User: What chemical problem does the sulfur carrier protein ThiS pose for an antibody? Here are the sequences.

Target: MESQPEHTVWVNGTATSSGPGMSVAELVREMSDRQTGIAVAVNQSVLTRDEWAATILTAGDRVEIVGAVQGG

Starting Fv, heavy chain (HC) and light chain (LC): VH: EVHLVESGGALVKPGGSLKLSCAASGFTISDYEMSWVRQTPDKRLEWVATINGVLGATYYPDSVKGQFTISRDNAKNTLYLQMSSLKSEDTAMYYCSIIDEPGIAYWGQGTSVTVSS VL: DVLMTQTPLSLPVSLGDQASISCKSSQSRPSPRTIILVEWYLQKPGQSPKLLVYKTSDRASGVPDRFSGSGSGTDFTLKISRVEAEDLGTYYCFQMTNGRLAFGGGTKLEIK

Structure prediction before any mutation:
């Protein structure tokens, strides 16, 4: 398979680069120090915790993360 | 067709309260981030509140924190701005807006708020 | 909060001139993945602002190719290659980060 280019996704309205095959779970780990008290939606669909690892980001995805966004 | 209609602007005395409404049609408001933006008499644009799309988180600049509250009624497809402890510097045209790629995709016509003794 | 410093505040031109407007963001890159993008709006008298450029350099639908946006990092520019009468009004740059919005102070493009 040919390599895929990096994508731009929108995290709470912020343009964010994502690597090929990056999951929502990976994005949350990079954006947040905590893994509890976090809600996530992609393209207006709220994700359960079980869906984070299985949901792969694609270019133009709109991601909402509430609870913590940045290593804080 | 997307349409935003603001209402509720009035002349109020300092210290007063006012609730603005933004009736939306042609889209579902909980699908998008929505904001209130005001334009002061000197034509500066100032952000005053945002409500996150489906998750509903709210954000405010420090200048209005604790003074303004953004909310919505998804069943009525209507966005609100509750304003309290109004001051003369809150005099402005208040717009509701839809945030989408690209940026602020739609603006309402605005509703005028004047705070004067 | 992010500050957007827009210059000049007033830009008198003759029709057919090139115009250039600068916008600088106070935001540093808070994460290696964060991309600072700027939008540009034009507001004509009596109207709401209208989107011209998004993602720093992409023209909105119906916007003529004489408008071009550029920039990277924290420094951004809007250029108008040949000003026409319909271009007159006040231009605002804009940035959104984590649900927070910031506007430049505006540049009034007007006839000399």
């Amino acid at each position: 398979m040919e390599s895929q280019p990096e994508h731009t996704v929108w995290v709470n309205g912020t343009a964010t680069s994502s690597g090929p095959g990056m999951s929502v779970a990976e994005l949350v780990r990079e954006m947040s120090d905590r893994q509890t008290g976090i809600a996530v939606a992609v393209n207006q669909s709220v994700l359960t915790r079980d869906e984070w690892a299985a949901t792969i980001l694609t270019a133009g995805d709109r991601v909402e993360i509430v609870g913590a966004v940045q290593g804080g | 067709e997307v349409h935003l209609v603001e209402s509720g602007g009035a002349l109020v005395k300092p210290g007063g309260s006012l609730k603005l409404s933004c009736a939306a049609s042609g889209f579902t408001i909980s699908d998008y981030e929505m904001s209130w933006v005001r334009q002061t008499p000197d034509k500066r644009l100032e952000w005053v509140a945002t409500i996150n799309g489906v998750l509903g988180a709210t954000y405010y600049p420090d200048s209005v924190k604790g003074q303004f509250t953004i909310s919505r009624d998804n069943a009525k497809n209507t966005l609100y701005l509750q304003m309290s402890s109004l001051k003369s510097e809150d005099t402005a045209m208040y717009y509701c807006s839809i945030i989408d790629e690209p940026g602020i995709a739609y603006w309402g016509q605005g509703t005028s708020v004047t705070v004067s003794s | 909060d992010v500050l957007m410093t827009q210059t000049p505040l007033s830009l008198p031109v003759s029709l057919g001139d090139q115009a250039s407007i600068s916008c600088k963001s106070s935001q540093s890159r808070p994460s290696p993945r964060t991309i600072i993008l700027v939008e540009w709006y034009l507001q004509k008298p009596g109207q709401s602002p209208k989107l011209l450029v998004y993602k720093t350099s992409d023209r909105a639908s119906g916007v003529p190719d004489r408008f071009s946006g550029s920039g990277s990092g924290t420094d951004f520019t809007l250029k108008i290659s040949r000003v026409e009468a319909e271009d007159l009004g006040t231009y605002y740059c804009f940035q959104m980060t984590n649900g927070r919005l910031a506007f430049g102070g505006g540049t009034k493009l007007e006839i000399k």

Model: The site mixes exposed hydrophobic side chains with charged and polar groups, so a binder must cover the former without stranding the latter. On the target, Ala39, Val40, Ala41, Val46 and Val66 form a nonpolar patch beside Glu64, while Trp10, Asn12 and Arg62 offer an aromatic ring, an amide and a positive charge.

In the starting design, CDR-H2 covers the patch, CDR-H3 pairs with target Arg62, and LC loops hydrogen-bond to the target backbone at Asn12, Ala15 and Ser17. Numbering is sequential along each chain. All structures and binding outcomes here are computed, not measured.

User: Should HC Asn52Asp go into the affinity-maturation round?

Model: No; it is predicted to undermine binding severely. HC Asn52, in CDR-H2, rests against target Glu64, whereas the Asp variant yields no reliable bound structure. Repulsion between neighboring carboxylates is the likely cause. The starting design remains the running best.

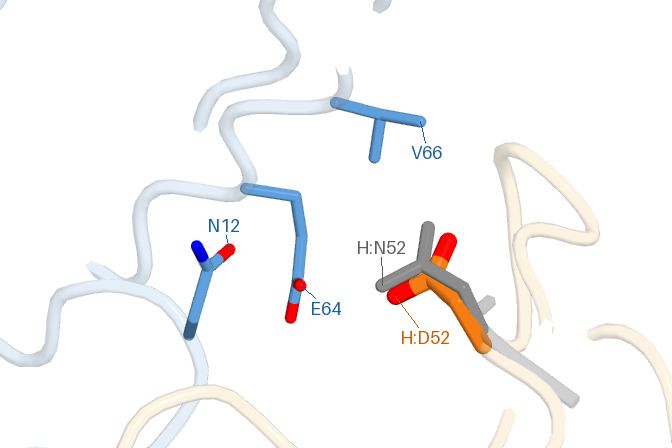
HC Asn52Asp near target Asn12, Glu64 and Val66, with the old side chain gray, the new one orange and target residues blue. Dashes in these pictures mark polar contacts in a single prediction; some don't hold up in repeat predictions, and the text doesn't count them.

User: Would LC Gly99Asn be preferred over the running best?

Model: Yes, it is predicted to bind better and becomes the running best. This CDR-L3 position keeps its backbone hydrogen bond to target Asn12 and adds side-chain packing there, plausibly filling space that glycine leaves empty. Bonds to target Glu64 also shift: HC Asn52 gains one, while the backbones of HC Val54 and Leu55 lose theirs.

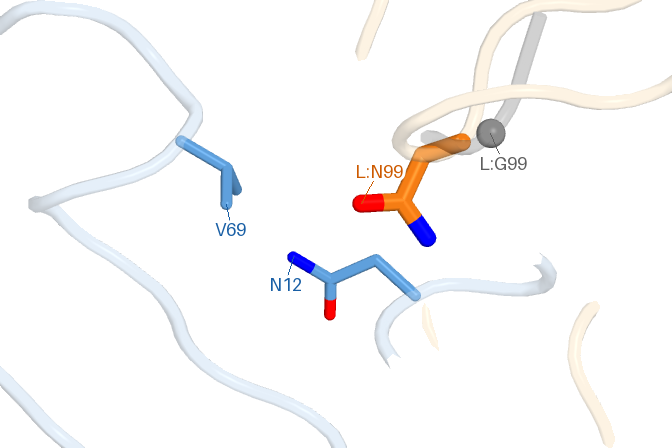
LC Gly99Asn beside target Asn12 and Val69.

User: HC Thr58Ser: keep or toss, binding-wise?

Model: Either; predicted binding is about the same, so Thr stays. Neither side chain at this CDR-H2 position makes a lasting target contact, so the lost methyl probably matters little.

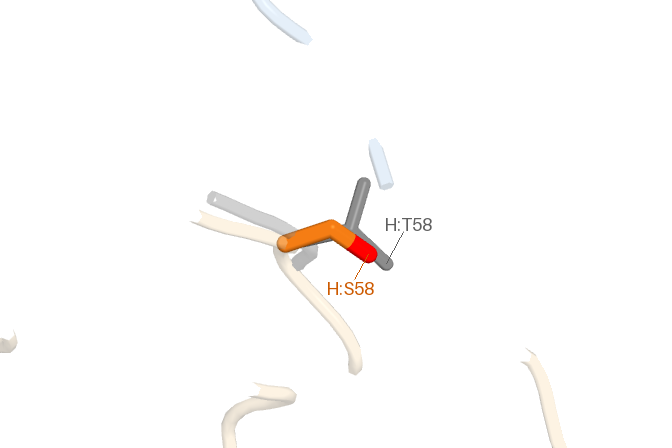
HC Thr58Ser, with no target residue close enough to draw.

User: Does LC Asn99Pro reduce how well the binder holds onto the target?

Model: Yes, the predicted hold is far weaker, and Asn stays. Position 99 loses both its packing and its backbone bond with target Asn12, and neighboring LC Asn98 loses its backbone bond there too. Proline lacks an amide hydrogen and restricts the backbone, which probably spoils the pairing. Regained HC contacts with target Arg62 and Glu64 do not compensate.

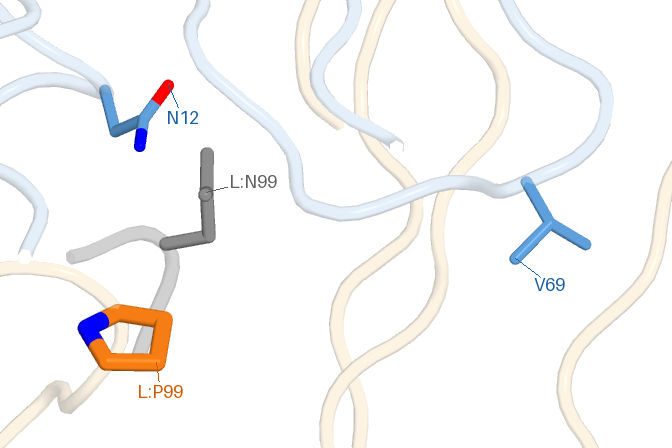
LC Asn99Pro beside target Asn12 and Val69.

User: Should LC Asn99His go into the maturation round?

Model: No; it is expected to weaken binding. His keeps Asn's contacts and adds hydrogen bonds to target Asn12 and Glu64. However, HC Asn52, Leu55 and Pro102 lose their packing on target Glu64, Val40 and Trp10, respectively. Accommodating the ring may displace the HC, costing more than the new bonds return.

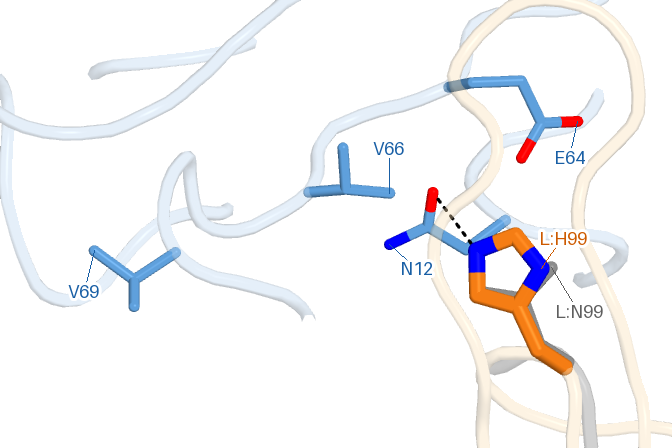
LC Asn99His with target Asn12, Glu64, Val66 and Val69.

User: Would LC Thr34Val engage the target better than the running best?

Model: No; the two are predicted to bind about equally, and Thr stays. In CDR-L1, Thr only grazes target Thr14 and Ala15. Val, similarly shaped but nonpolar, packs against Thr14, apparently too small a gain to matter.

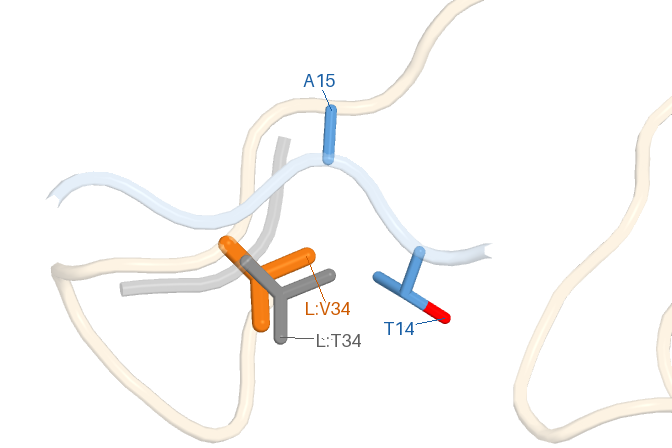
LC Thr34Val beside target Thr14 and Ala15.

User: HC Val54Leu: keep or toss?

Model: Toss; predicted binding worsens. HC Val54, in CDR-H2, sits against target Gln44 and Val46. Leu keeps both contacts and reaches Ser45 as well, so the contacts alone do not explain the loss. Its longer shape may fit less comfortably.

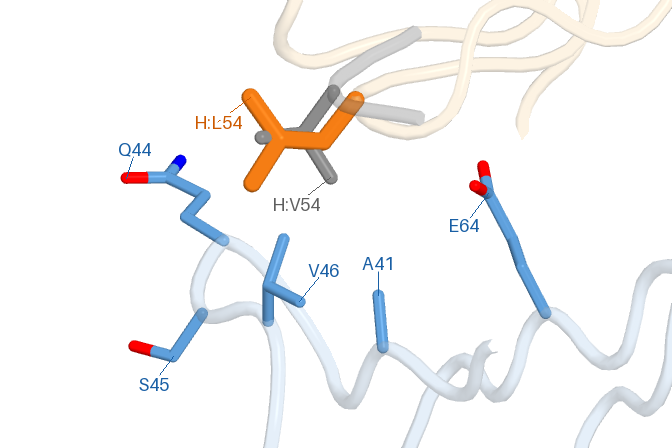
HC Val54Leu among target Ala41, Gln44, Ser45, Val46 and Glu64.

User: Does HC Val54Ser loosen the hold?

Model: Yes, the modelled hold is reduced, so Val stays. Ser still touches target Gln44 but loses Val46, and HC Leu55 comes away from target Val40. With both Leu and Ser faring worse, this spot seems to suit a compact, branched hydrophobe.

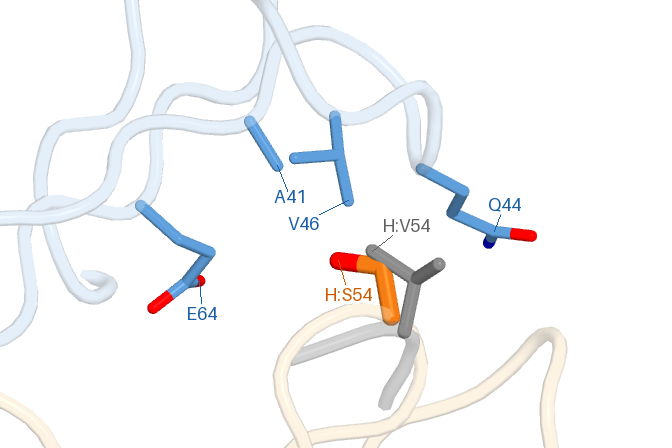
HC Val54Ser among target Ala41, Gln44, Val46 and Glu64.

User: Should HC Asn52Gln go into the maturation round?

Model: Yes; it is predicted to boost binding and becomes the running best. Gln still packs on target Glu64, but its hydrogen bond moves from Glu64 to target Asn12. The backbones of HC Gly53 and Val54 now bond to Glu64, and Val54 trades target Val46 for Ala41. The extra methylene plausibly lets the amide reach farther and the loop settle, without Asp's negative charge.

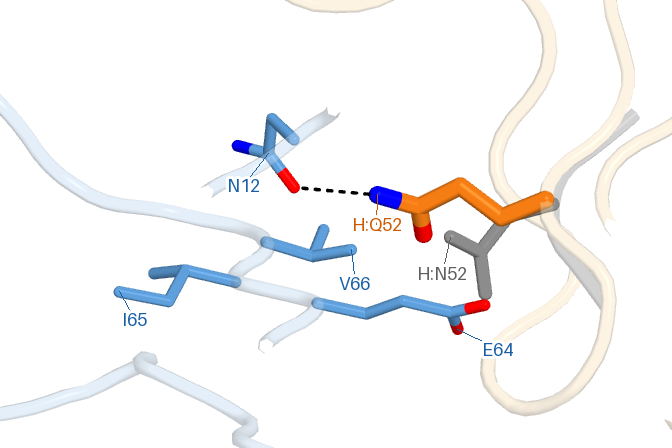
HC Asn52Gln with target Asn12, Glu64, Ile65 and Val66.

User: Would HC Ala57Ile be preferred over the running best?

Model: No, the running best is predicted to bind far better. Ala, in CDR-H2, packs on target Val66; Ile meets Gln70 instead. HC Gln52 loses its bond to target Asn12, HC Gly53 loses its bond to target Glu64, and HC Glu33 ends up near that same acid. The added bulk seems to push the loop out of place, despite new bonds to target Gln44.

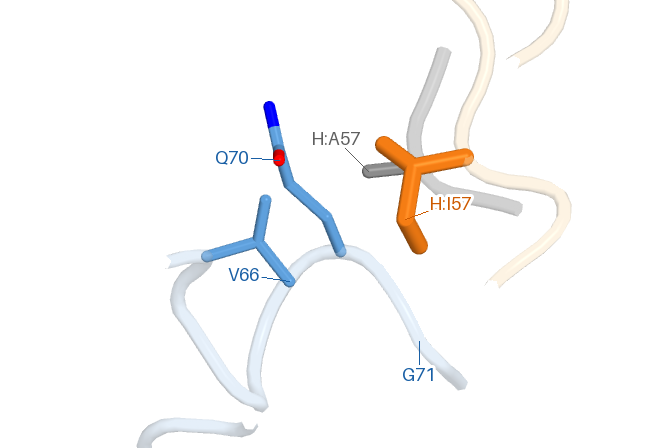
HC Ala57Ile near target Val66, Gln70 and Gly71.

User: LC Leu37Asp: keep or toss?

Model: Either; computed binding hardly changes, and Leu stays. Leu, in CDR-L1, packs on target Trp10 and Ala15, while Asp merely brushes Ala15. LC Lys55 also leaves Trp10. These losses may be offset as LC Ile35 gains packing on target Thr8 and Thr16, and HC Asp31 gains a backbone bond to target Arg62.

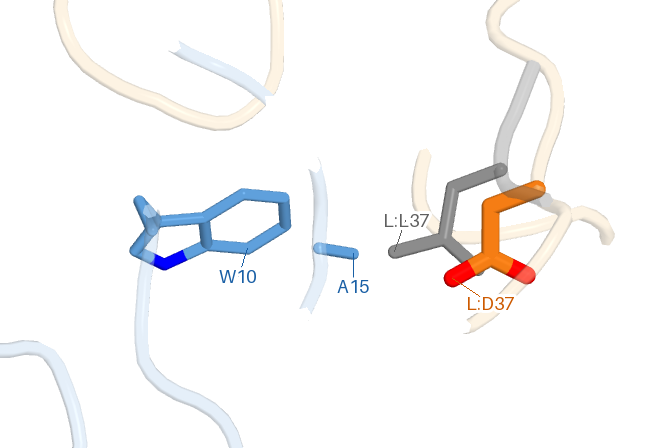
LC Leu37Asp beside target Trp10 and Ala15.

User: Does LC Asn99Tyr weaken the hold?

Model: Yes, the predicted hold is reduced, so Asn stays. Tyr preserves the contacts with target Asn12 and adds Gly13. Although HC Gln52 gains a bond to the target Ile65 backbone, HC Gly53 loses its bond to target Glu64, HC Glu33 approaches that like charge, and LC Ile35 leaves target Ser17. As with His, a ring here seems to unsettle other loops.

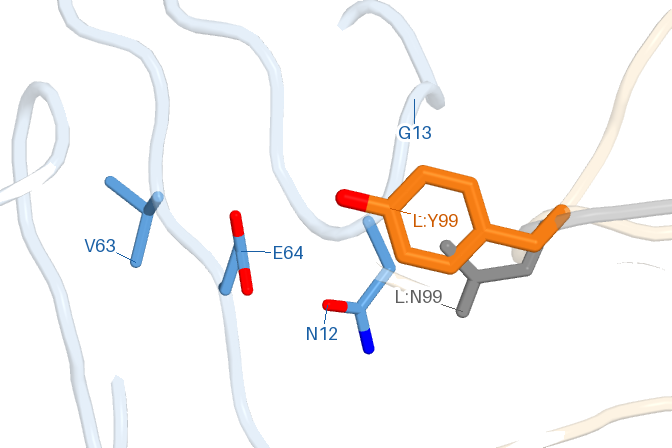
LC Asn99Tyr with target Asn12, Gly13, Val63 and Glu64.

User: Should HC Tyr59Arg go into the maturation round?

Model: It is optional; predicted binding is essentially unaffected, and Tyr stays. In CDR-H2, Tyr skims target Ile65, and Arg skims Ile65 and Asn12. LC Asn99 gains a bond to the target Asn12 backbone, but the new positive charge finds no salt-bridge partner on the target.

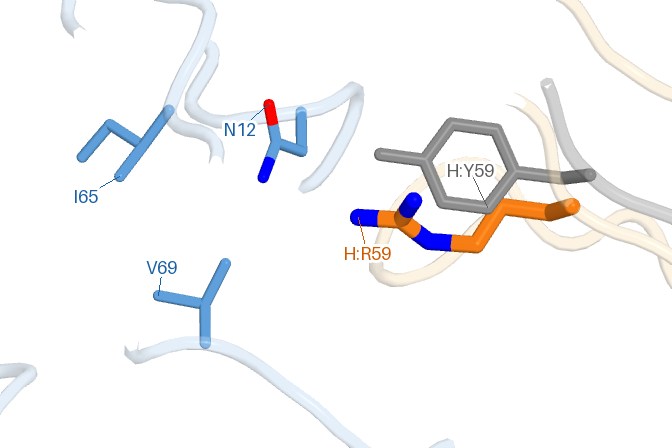
HC Tyr59Arg near target Asn12, Ile65 and Val69.

User: Would HC Gly53Ser together with HC Leu55Phe be preferred over the running best?

Model: Yes, the pair is predicted to bind better and becomes the running best. Both CDR-H2 positions keep their backbone bonds to target Glu64. Ser adds a hydrogen bond to target Gln44. Phe covers target Ala39, Val40, Ala41, Glu64 and Val66 as Leu does, but touches Val46 instead of Ile65.

Elsewhere, HC Gln52 gains a bond to the target Ile65 backbone, HC Asp31 loses packing on target Gln44, and LC Arg33 loses a bond to target Ser17. A hydroxyl plausibly suits the polar rim and a broad ring the nonpolar patch, but this trial cannot credit either swap alone.

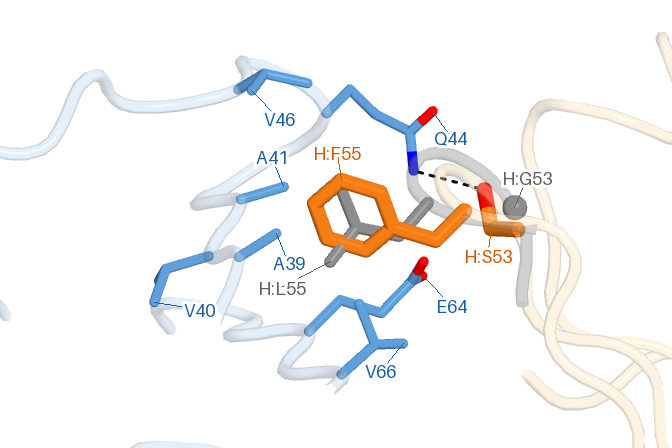
HC Gly53Ser and Leu55Phe with target Ala39, Val40, Ala41, Gln44, Val46, Glu64 and Val66.

User: HC Glu101Asn: keep or toss?

Model: Either; predicted binding is about level, so Glu stays. This CDR-H3 residue forms a salt bridge with target Arg62 in the starting design, but in the running best it only grazes Arg62 and Trp10. Removing the charge therefore probably costs little, and Asn's packing on Trp10 brings no clear benefit.

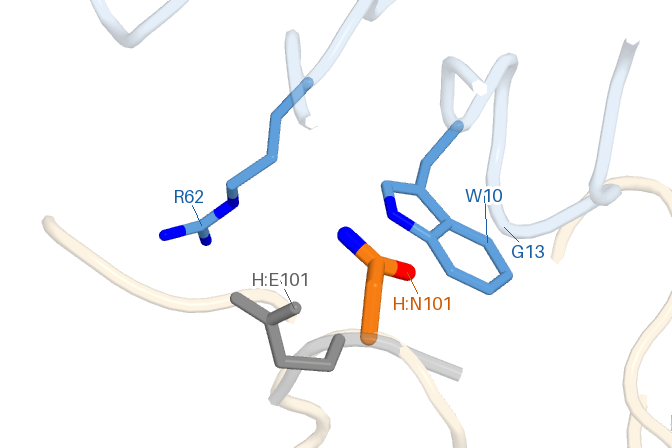
HC Glu101Asn near target Trp10, Gly13 and Arg62.

User: Which design is best overall?

Model: The one carrying HC Asn52Gln, Gly53Ser and Leu55Phe with LC Gly99Asn. It is predicted to bind far better than the start, and its interface is modelled with confidence.

Final design: VH: EVHLVESGGALVKPGGSLKLSCAASGFTISDYEMSWVRQTPDKRLEWVATIQSVFGATYYPDSVKGQFTISRDNAKNTLYLQMSSLKSEDTAMYYCSIIDEPGIAYWGQGTSVTVSS VL: DVLMTQTPLSLPVSLGDQASISCKSSQSRPSPRTIILVEWYLQKPGQSPKLLVYKTSDRASGVPDRFSGSGSGTDFTLKISRVEAEDLGTYYCFQMTNNRLAFGGGTKLEIK

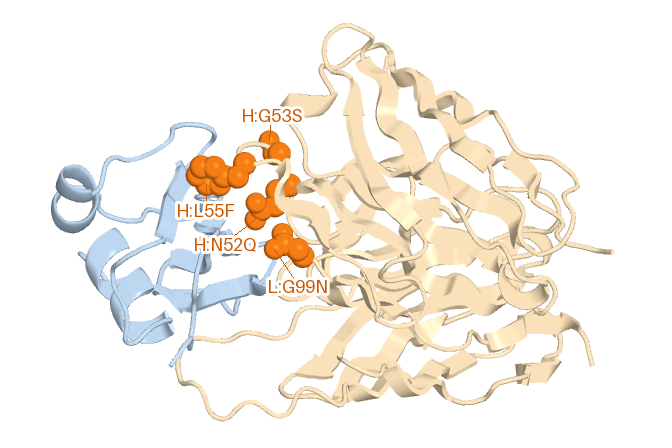
The final complex, with the target pale blue, the binder pale orange and side chains that differ from the start as orange spheres.

User: What does this target want from a binder?

Model: The predictions favor a closely fitted CDR-H2. That means a long neutral amide at HC 52 reaching target Asn12, compact Val at HC 54, and small Ala at HC 57. Ser at HC 53 and Phe at HC 55 are favored as a pair, bonding to target Gln44 and covering the nonpolar patch, while the loop's backbone bonds to target Glu64.

In CDR-L3, they favor a modest amide at LC 99 that joins LC Asn98 in backbone pairing with target Asn12. The final model also has salt bridges from HC Asp100 to target Arg62 and LC Arg33 to target Glu30, plus LC Ile35 paired with the target Ala15 backbone, though no trial tests those positions. HC 58, 59 and 101 and LC 34 and 37 each tolerate the one swap tried.

The predictions argue against an acid at HC 52, Leu or Ser at HC 54, bulk at HC 57, and proline or aromatic rings at LC 99. Extra contacts at one position can still leave predicted binding weaker when neighboring loops lose theirs.